A glutamate on an exposed helix, followed by a run of mostly small side chains, was the most distinctive residue of this site on the target, a PepSY domain-containing protein from the Rhizobium/Agrobacterium group.

The target sequence, possibly one domain of the protein, was: MFKTALAGALTLAALSSLALSSPALADDDNAACTKEPKAKWMTTEAISAKAVAAGYKDVKKVKVEGTCYEVYAKTAKNERAEVVMNPMTGDVVKVETSE

The starting design was a 90-residue minibinder: QSEEEARRAINSFVDAVAEILKEEAKGGVSPDTVESFKNILILIFKETGSEELVKSAWSRIMEKAKAAGVDIKSFEEKEKELIEKIKELQ

The two are predicted to dock like this:
Amino acid sequence: MFKTALAGALTLAALSSLALSSPALADDDNAACTKEPKAKWMTTEAISAKAVAAGYKDVKKVKVEGTCYEVYAKTAKNERAEVVMNPMTGDVVKVETSE
Amino acid sequence: QSEEEARRAINSFVDAVAEILKEEAKGGVSPDTVESFKNILILIFKETGSEELVKSAWSRIMEKAKAAGVDIKSFEEKEKELIEKIKELQ
Repeated sequence: MFKTALAGALTLAALSSLALSSPALADDDNAACTKEPKAKWMTTEAISAKAVAAGYKDVKKVKVEGTCYEVYAKTAKNERAEVVMNPMTGDVVKVETSE
Repeated sequence: QSEEEARRAINSFVDAVAEILKEEAKGGVSPDTVESFKNILILIFKETGSEELVKSAWSRIMEKAKAAGVDIKSFEEKEKELIEKIKELQ
């Protein structure tokens, strides 16, 4: 009898209120490229190689833009390009050219 | 710490290039692609200052190209250009 009373006290695990704050991170719903943390992303050097494989050249720099890498490079026609890439896969998500 | 960051940058680049070479071996690798890889290593040299790591990375890339069955003539030509550019930047 006395030991079963202790089991009843464990049902007061109404600590579920502590977990409610996690779903409020609505910014994850709009992840343009990935929801994975930056620690898992490929390096900027690796993404630069992937940009070259996709047909871009003259990589000048790579910037973090939200959930994406933004690779500053040129198209095969020597147009300036901002190549938005998924940092987990190296997929090109969007390209913005100056011309 | 800085040297460790340079090695990680180099290793990740070489590994990414090796993967690309394996995927493109049958289609061949254009001279423009090889030039672009060289130019990325020049950027890494500018950021790290490590001539030894960068030159070693190019040699490692050529060995990966050979292993993938890729003609390395363009890589050999760009090696000379890489070395000349590094000397220029020092």

All structures and changes in binding here were computed, and none was checked by experiment. Two binder helices lay against the target helix carrying that glutamate, E45. Each variant was compared with its parent, the best design up to that point.

If tested, F13I should come out far behind the parent. F13, on binder helix 1, had rested against target E45 and A49, and the variant could not be placed reliably. The shorter, branched isoleucine probably could not fill the space that the ring occupied over the small alanine.

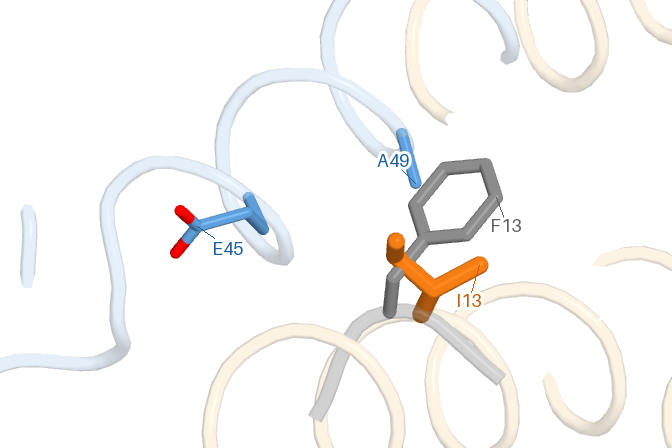
F13I laid onto the parent's pose by target E45 and A49, with the old side chain gray, the new one orange and target residues blue. Each close-up shows one of several predicted models, with close polar atoms joined by dashes; the discussion ignores those that don't recur across predictions.

Once F37L and E47S were introduced, the design became a weaker binder in the prediction. On helix 2, F37 had covered target A49 and V52, whereas leucine reached only V52. Serine removed a negative charge near target E45 but made no lasting contact. The lost packing may have outweighed any electrostatic relief, though the mutations were not separated.

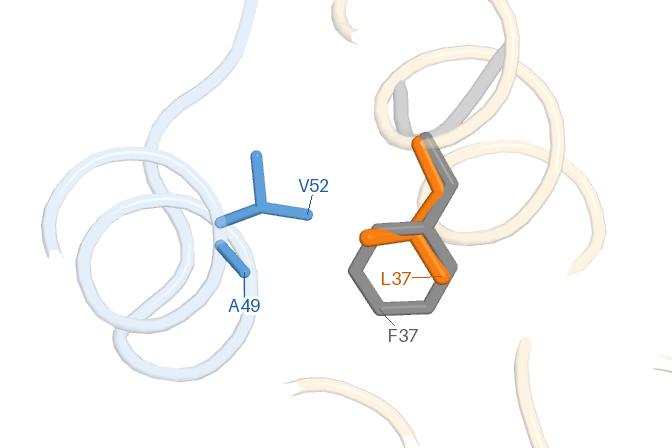
F37L beside target A49 and V52.

Introduced together, S12E and F37L gave a compromised predicted affinity. Glutamate on helix 1 kept serine's hydrogen bond and packing with target T43 and added a bond to its backbone, while leucine again lost target A49. That made F37L the common suspect, without isolating it.

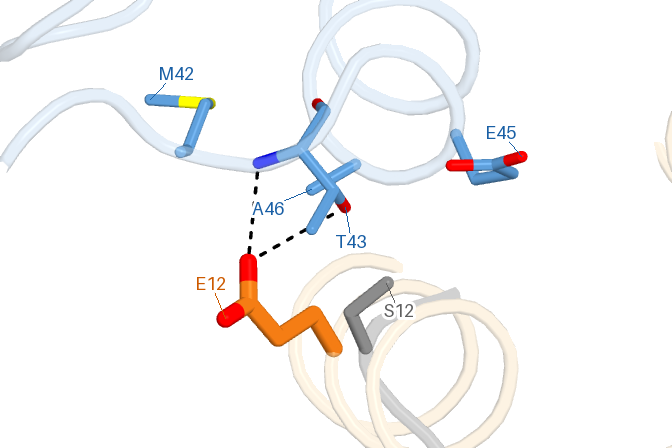
S12E with target M42, T43, E45 and A46.

The pair E35K and E47V seemed strongly unfavorable to modelled binding. On helix 2, E35 had made no consistent target contact, and E47 had sat near target E45. The variant had no dependable pose, so contacts could not show which mutation was responsible.

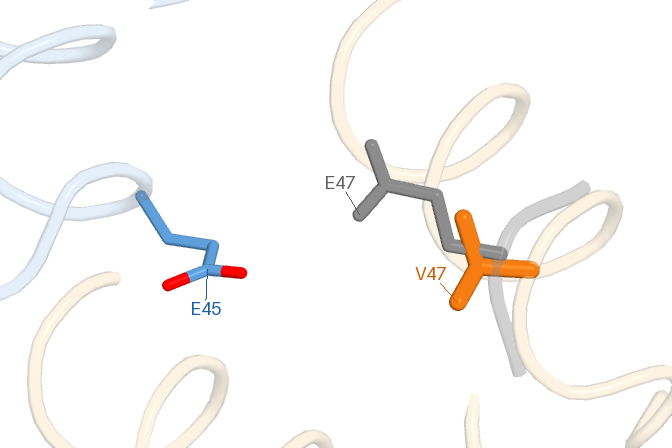
E47V laid onto the parent's pose near target E45.

For this binder, I20M was predicted to hinder binding severely. I20 on helix 1 had spanned target A49 and A53, but methionine kept only A53, although binder S36 gained contact with target K57. Branched isoleucine may have fitted the shallow alanine surface better than a flexible chain did.

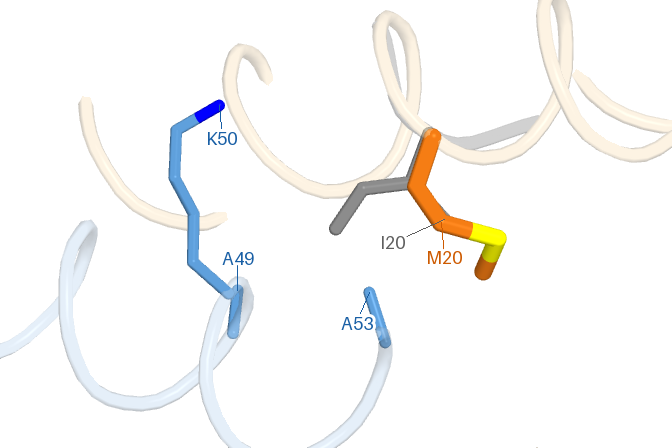
I20M with target A49, K50 and A53.

F13Y was expected to finish far behind the parent. Tyrosine still lay against target E45 and A49, but binder F37 lost its contact with A49. The added hydroxyl may have been awkward to bury, disturbing how the two rings shared that alanine.

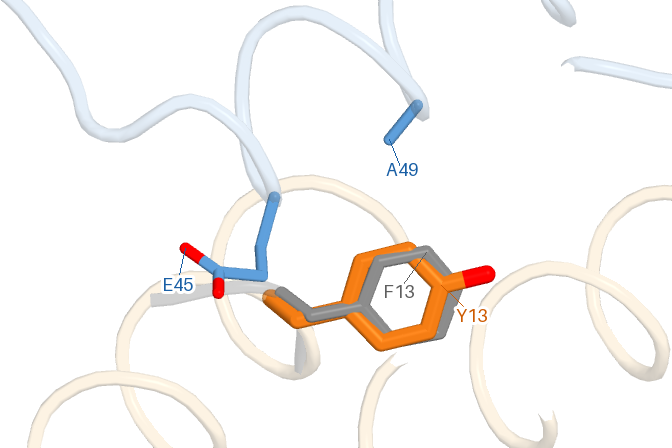
F13Y against target E45 and A49.

With E19Y and T33Y in place, the design became a much weaker predicted binder. E19 on helix 1 had formed a salt bridge with target K50, and T33 on helix 2 had only grazed target V52. No reliable pose emerged, leaving both the lost charge and the added bulk as possible causes.

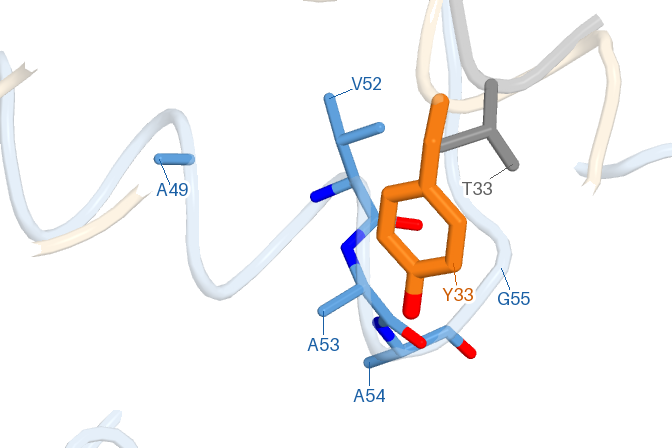
T33Y laid onto the parent's pose near target A49, V52 and A53.

S12A gave a badly compromised computed affinity. The binder's serine had packed against target T43 and hydrogen-bonded to it, and the alanine variant could not be positioned with confidence. Since only a hydroxyl was removed, that hydrogen bond probably helped anchor helix 1.

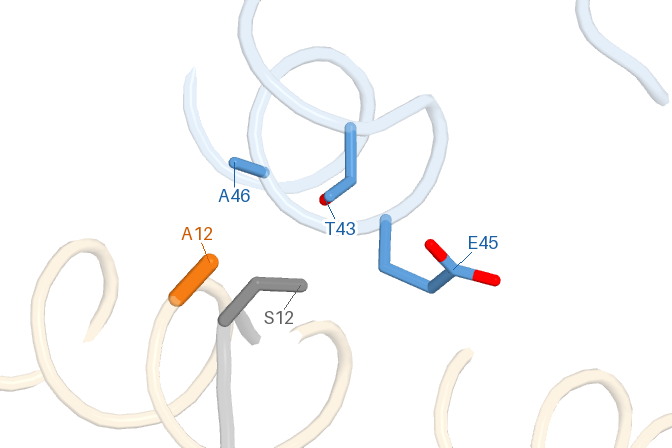
S12A with target T43, E45 and A46.

Placed in the parent, A16L and I20G appeared highly unfavorable to predicted binding. On helix 1, A16 had met target A46, and I20 had covered target A49 and A53. The model found no convincing arrangement for the variant. Leucine may have crowded the interface, while glycine removed a packing side chain and tends to loosen helices.

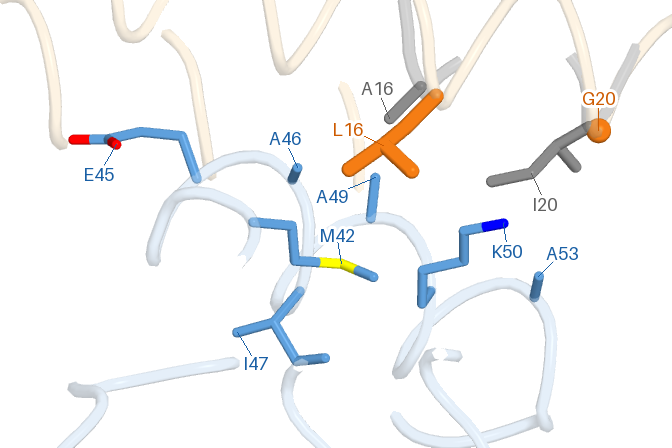
A16L and I20G laid onto the parent's pose near target A46, A49 and A53.

E47R helped predicted binding and was carried forward. The binder's glutamate on helix 2 had faced the like charge of target E45, whereas arginine formed a salt bridge with it. Turning repulsion into attraction was the likely benefit, something the earlier serine and valine could not have offered.

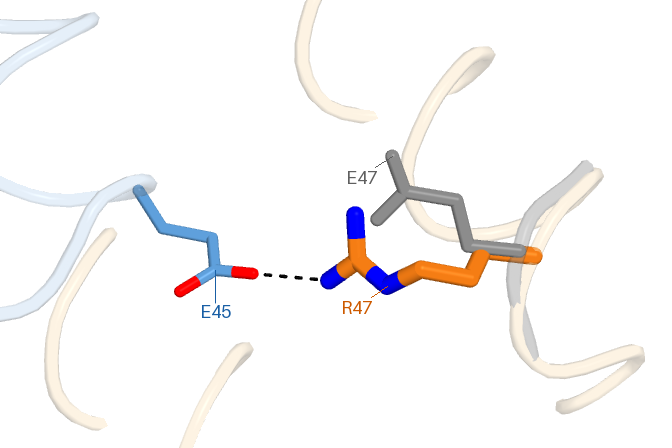
E47R opposite target E45.

In a test, L43F should fall far behind this new parent. L43 on helix 2 had just brushed target V59 and K60, and phenylalanine held no stable contact with the target. Such a small change in contacts did not explain so large a loss.

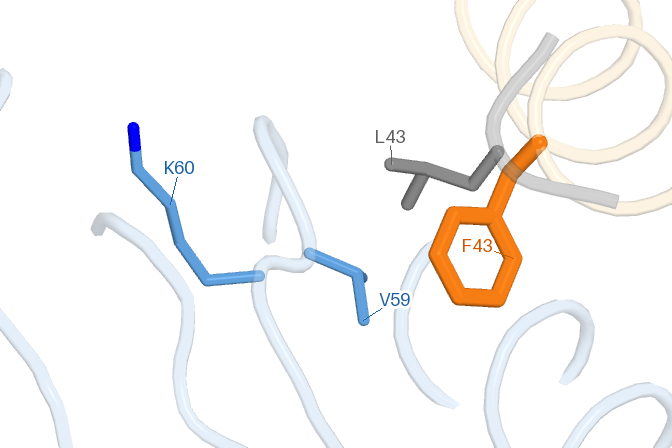
L43F near target V59 and K60.

Once A6K and S36N went in, the design became a tighter predicted binder, and both were kept. S36 on helix 2 had touched target V52. Asparagine retained that contact, added target K57 and hydrogen-bonded to the backbone of target D58, presumably thanks to the longer reach of its amide. Position 6 on helix 1 had no persistent contact before or after, so the structure pointed toward S36N, but neither mutation was tried alone.

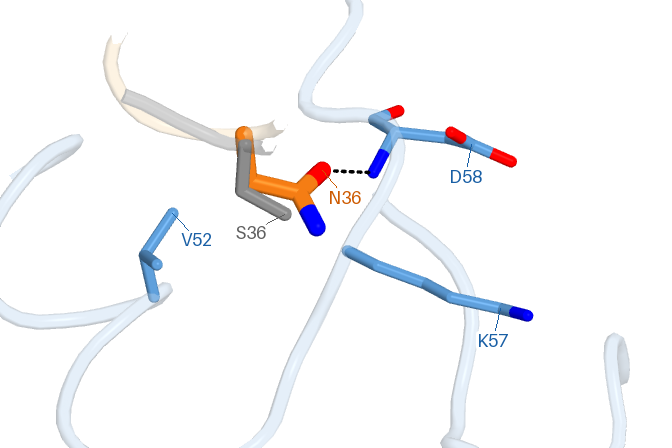
S36N with target V52, K57 and D58.

Introduced into that design, A16V left the computed affinity essentially conserved and was not adopted. Alanine had touched only target A46, while valine also reached target A49 and K50. There was evidently room for a slightly larger side chain, but the extra contact brought no clear gain.

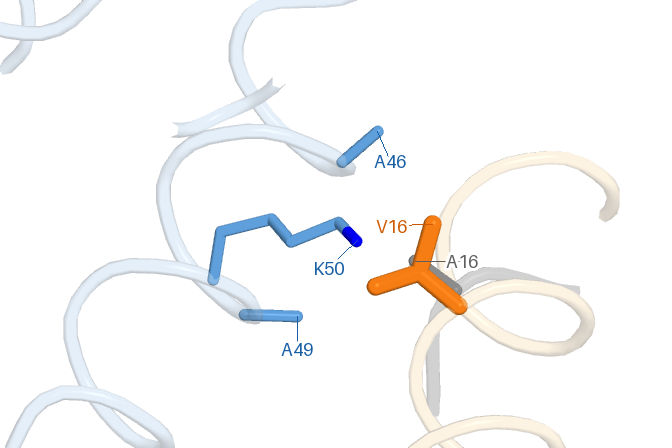
A16V with target A46, A49 and K50.

Together, N36Q and F37M seemed inconsequential for modelled binding, so the parent stayed. Glutamine reproduced asparagine's contacts with target V52 and K57 and its bond to the D58 backbone. Methionine, like phenylalanine and unlike leucine, reached both target A49 and V52, suggesting that reach mattered more than aromaticity here.

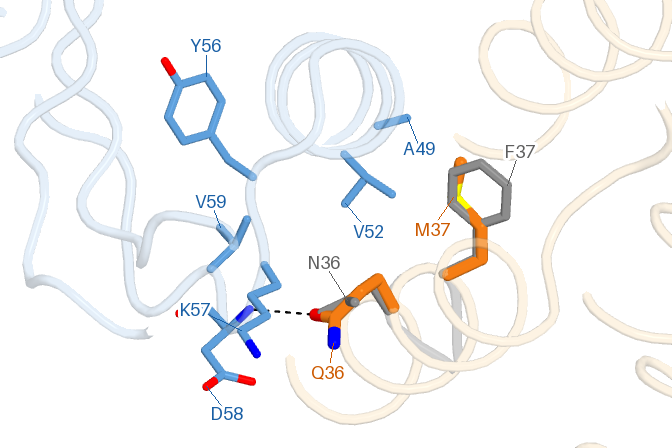
N36Q and F37M with target A49, V52, K57 and D58.

F37V greatly hindered predicted binding. The binder's ring had covered target A49 and V52, and valine held on to neither. It was probably too short, which fitted the partial contact made by leucine and the full contact made by methionine.

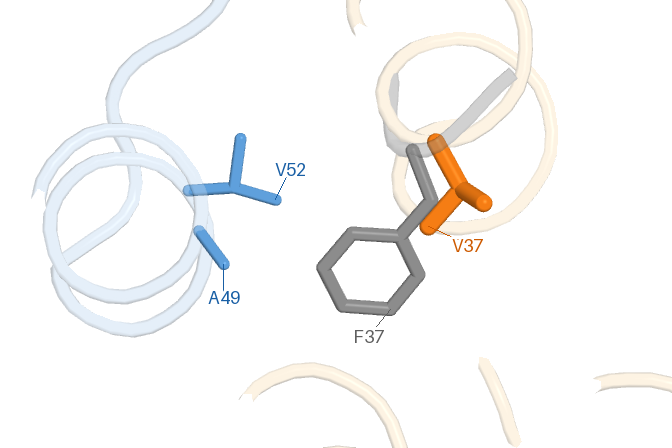
F37V beside target A49 and V52.

A variant with I20T and F37L was expected to trail the parent by a wide margin. Binder I20 had contacted target A49 and A53, and binder F37 target A49 and V52. No trustworthy pose was found, perhaps because the nonpolar cover over A49 was thinned from both helices at once.

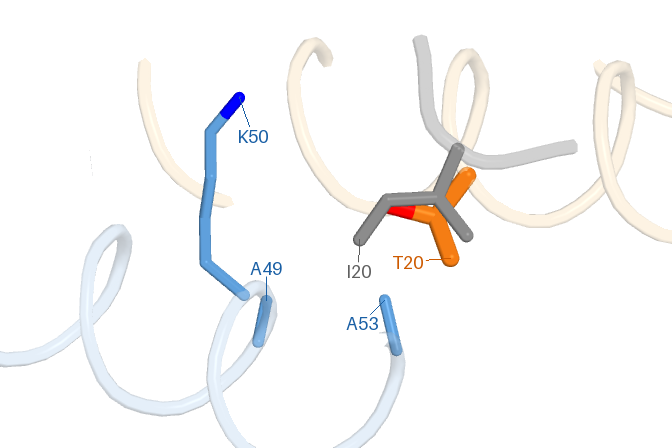
I20T laid onto the parent's pose near target A49, K50 and A53.

With I40L, the design became neither a tighter nor a weaker predicted binder, and the parent was retained. Isoleucine on helix 2 had touched target S48, and leucine added target A49, V52 and V59. However, binder N36 lost its hydrogen bond to target D58, and binder R47 its salt bridge to target E45. The packing gains and polar losses may have cancelled.

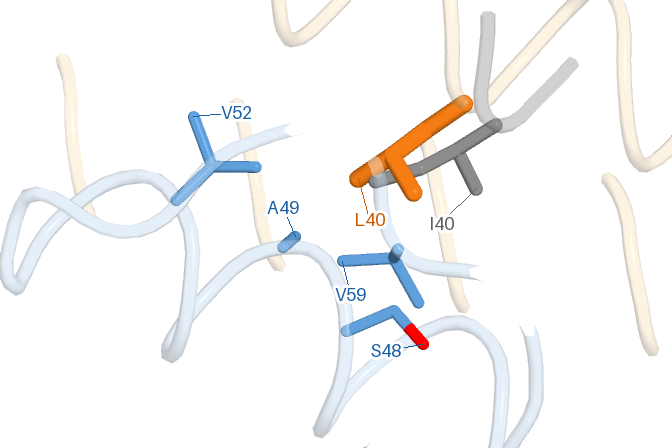
I40L with target S48, A49, V52 and V59.

The best design overall carried A6K, S36N and E47R, was predicted to bind better than the start, and had a confidently modelled interface: QSEEEKRRAINSFVDAVAEILKEEAKGGVSPDTVENFKNILILIFKRTGSEELVKSAWSRIMEKAKAAGVDIKSFEEKEKELIEKIKELQ

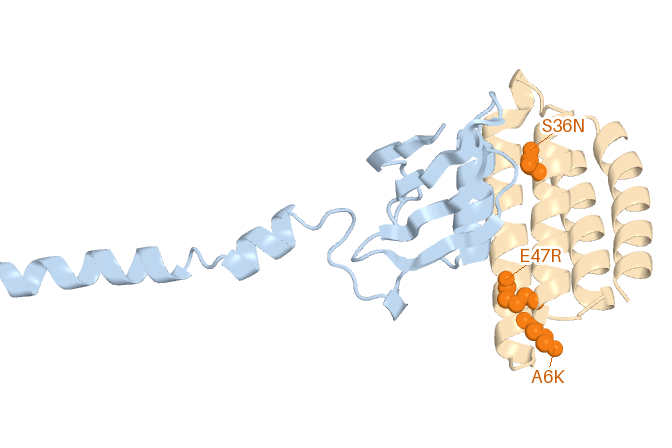
The final complex, with the target pale blue, the binder pale orange and side chains that differ from the start as orange spheres.

The predictions favored a binder that laid well-fitted nonpolar side chains over target A49, V52 and A53. That meant phenylalanine at binder position 13, isoleucine at 20, and a side chain at 37 long enough to reach both A49 and V52, either phenylalanine or, alongside N36Q, methionine. Position 16 accepted alanine or valine and position 40 isoleucine or leucine, although extra contacts at either earned no clear improvement.

Around that patch, they favored matched polar partners: serine at binder position 12 to hydrogen-bond with target T43, an amide at 36 to reach the backbone of target D58, and arginine at 47 to pair with target E45. Binder A9 and I44 also packed against E45, and binder R8 against T43. The starting salt bridge between binder E19 and target K50 was not among the final contacts, so its importance remained uncertain.

The things to avoid, on these predictions, were a negative charge facing target E45, removing the hydrogen-bonding group at binder position 12, a bulky ring at 43, and shortening the side chains that covered target A49. Even conservative-looking mutations there, such as F13Y and I20M, carried a large predicted cost.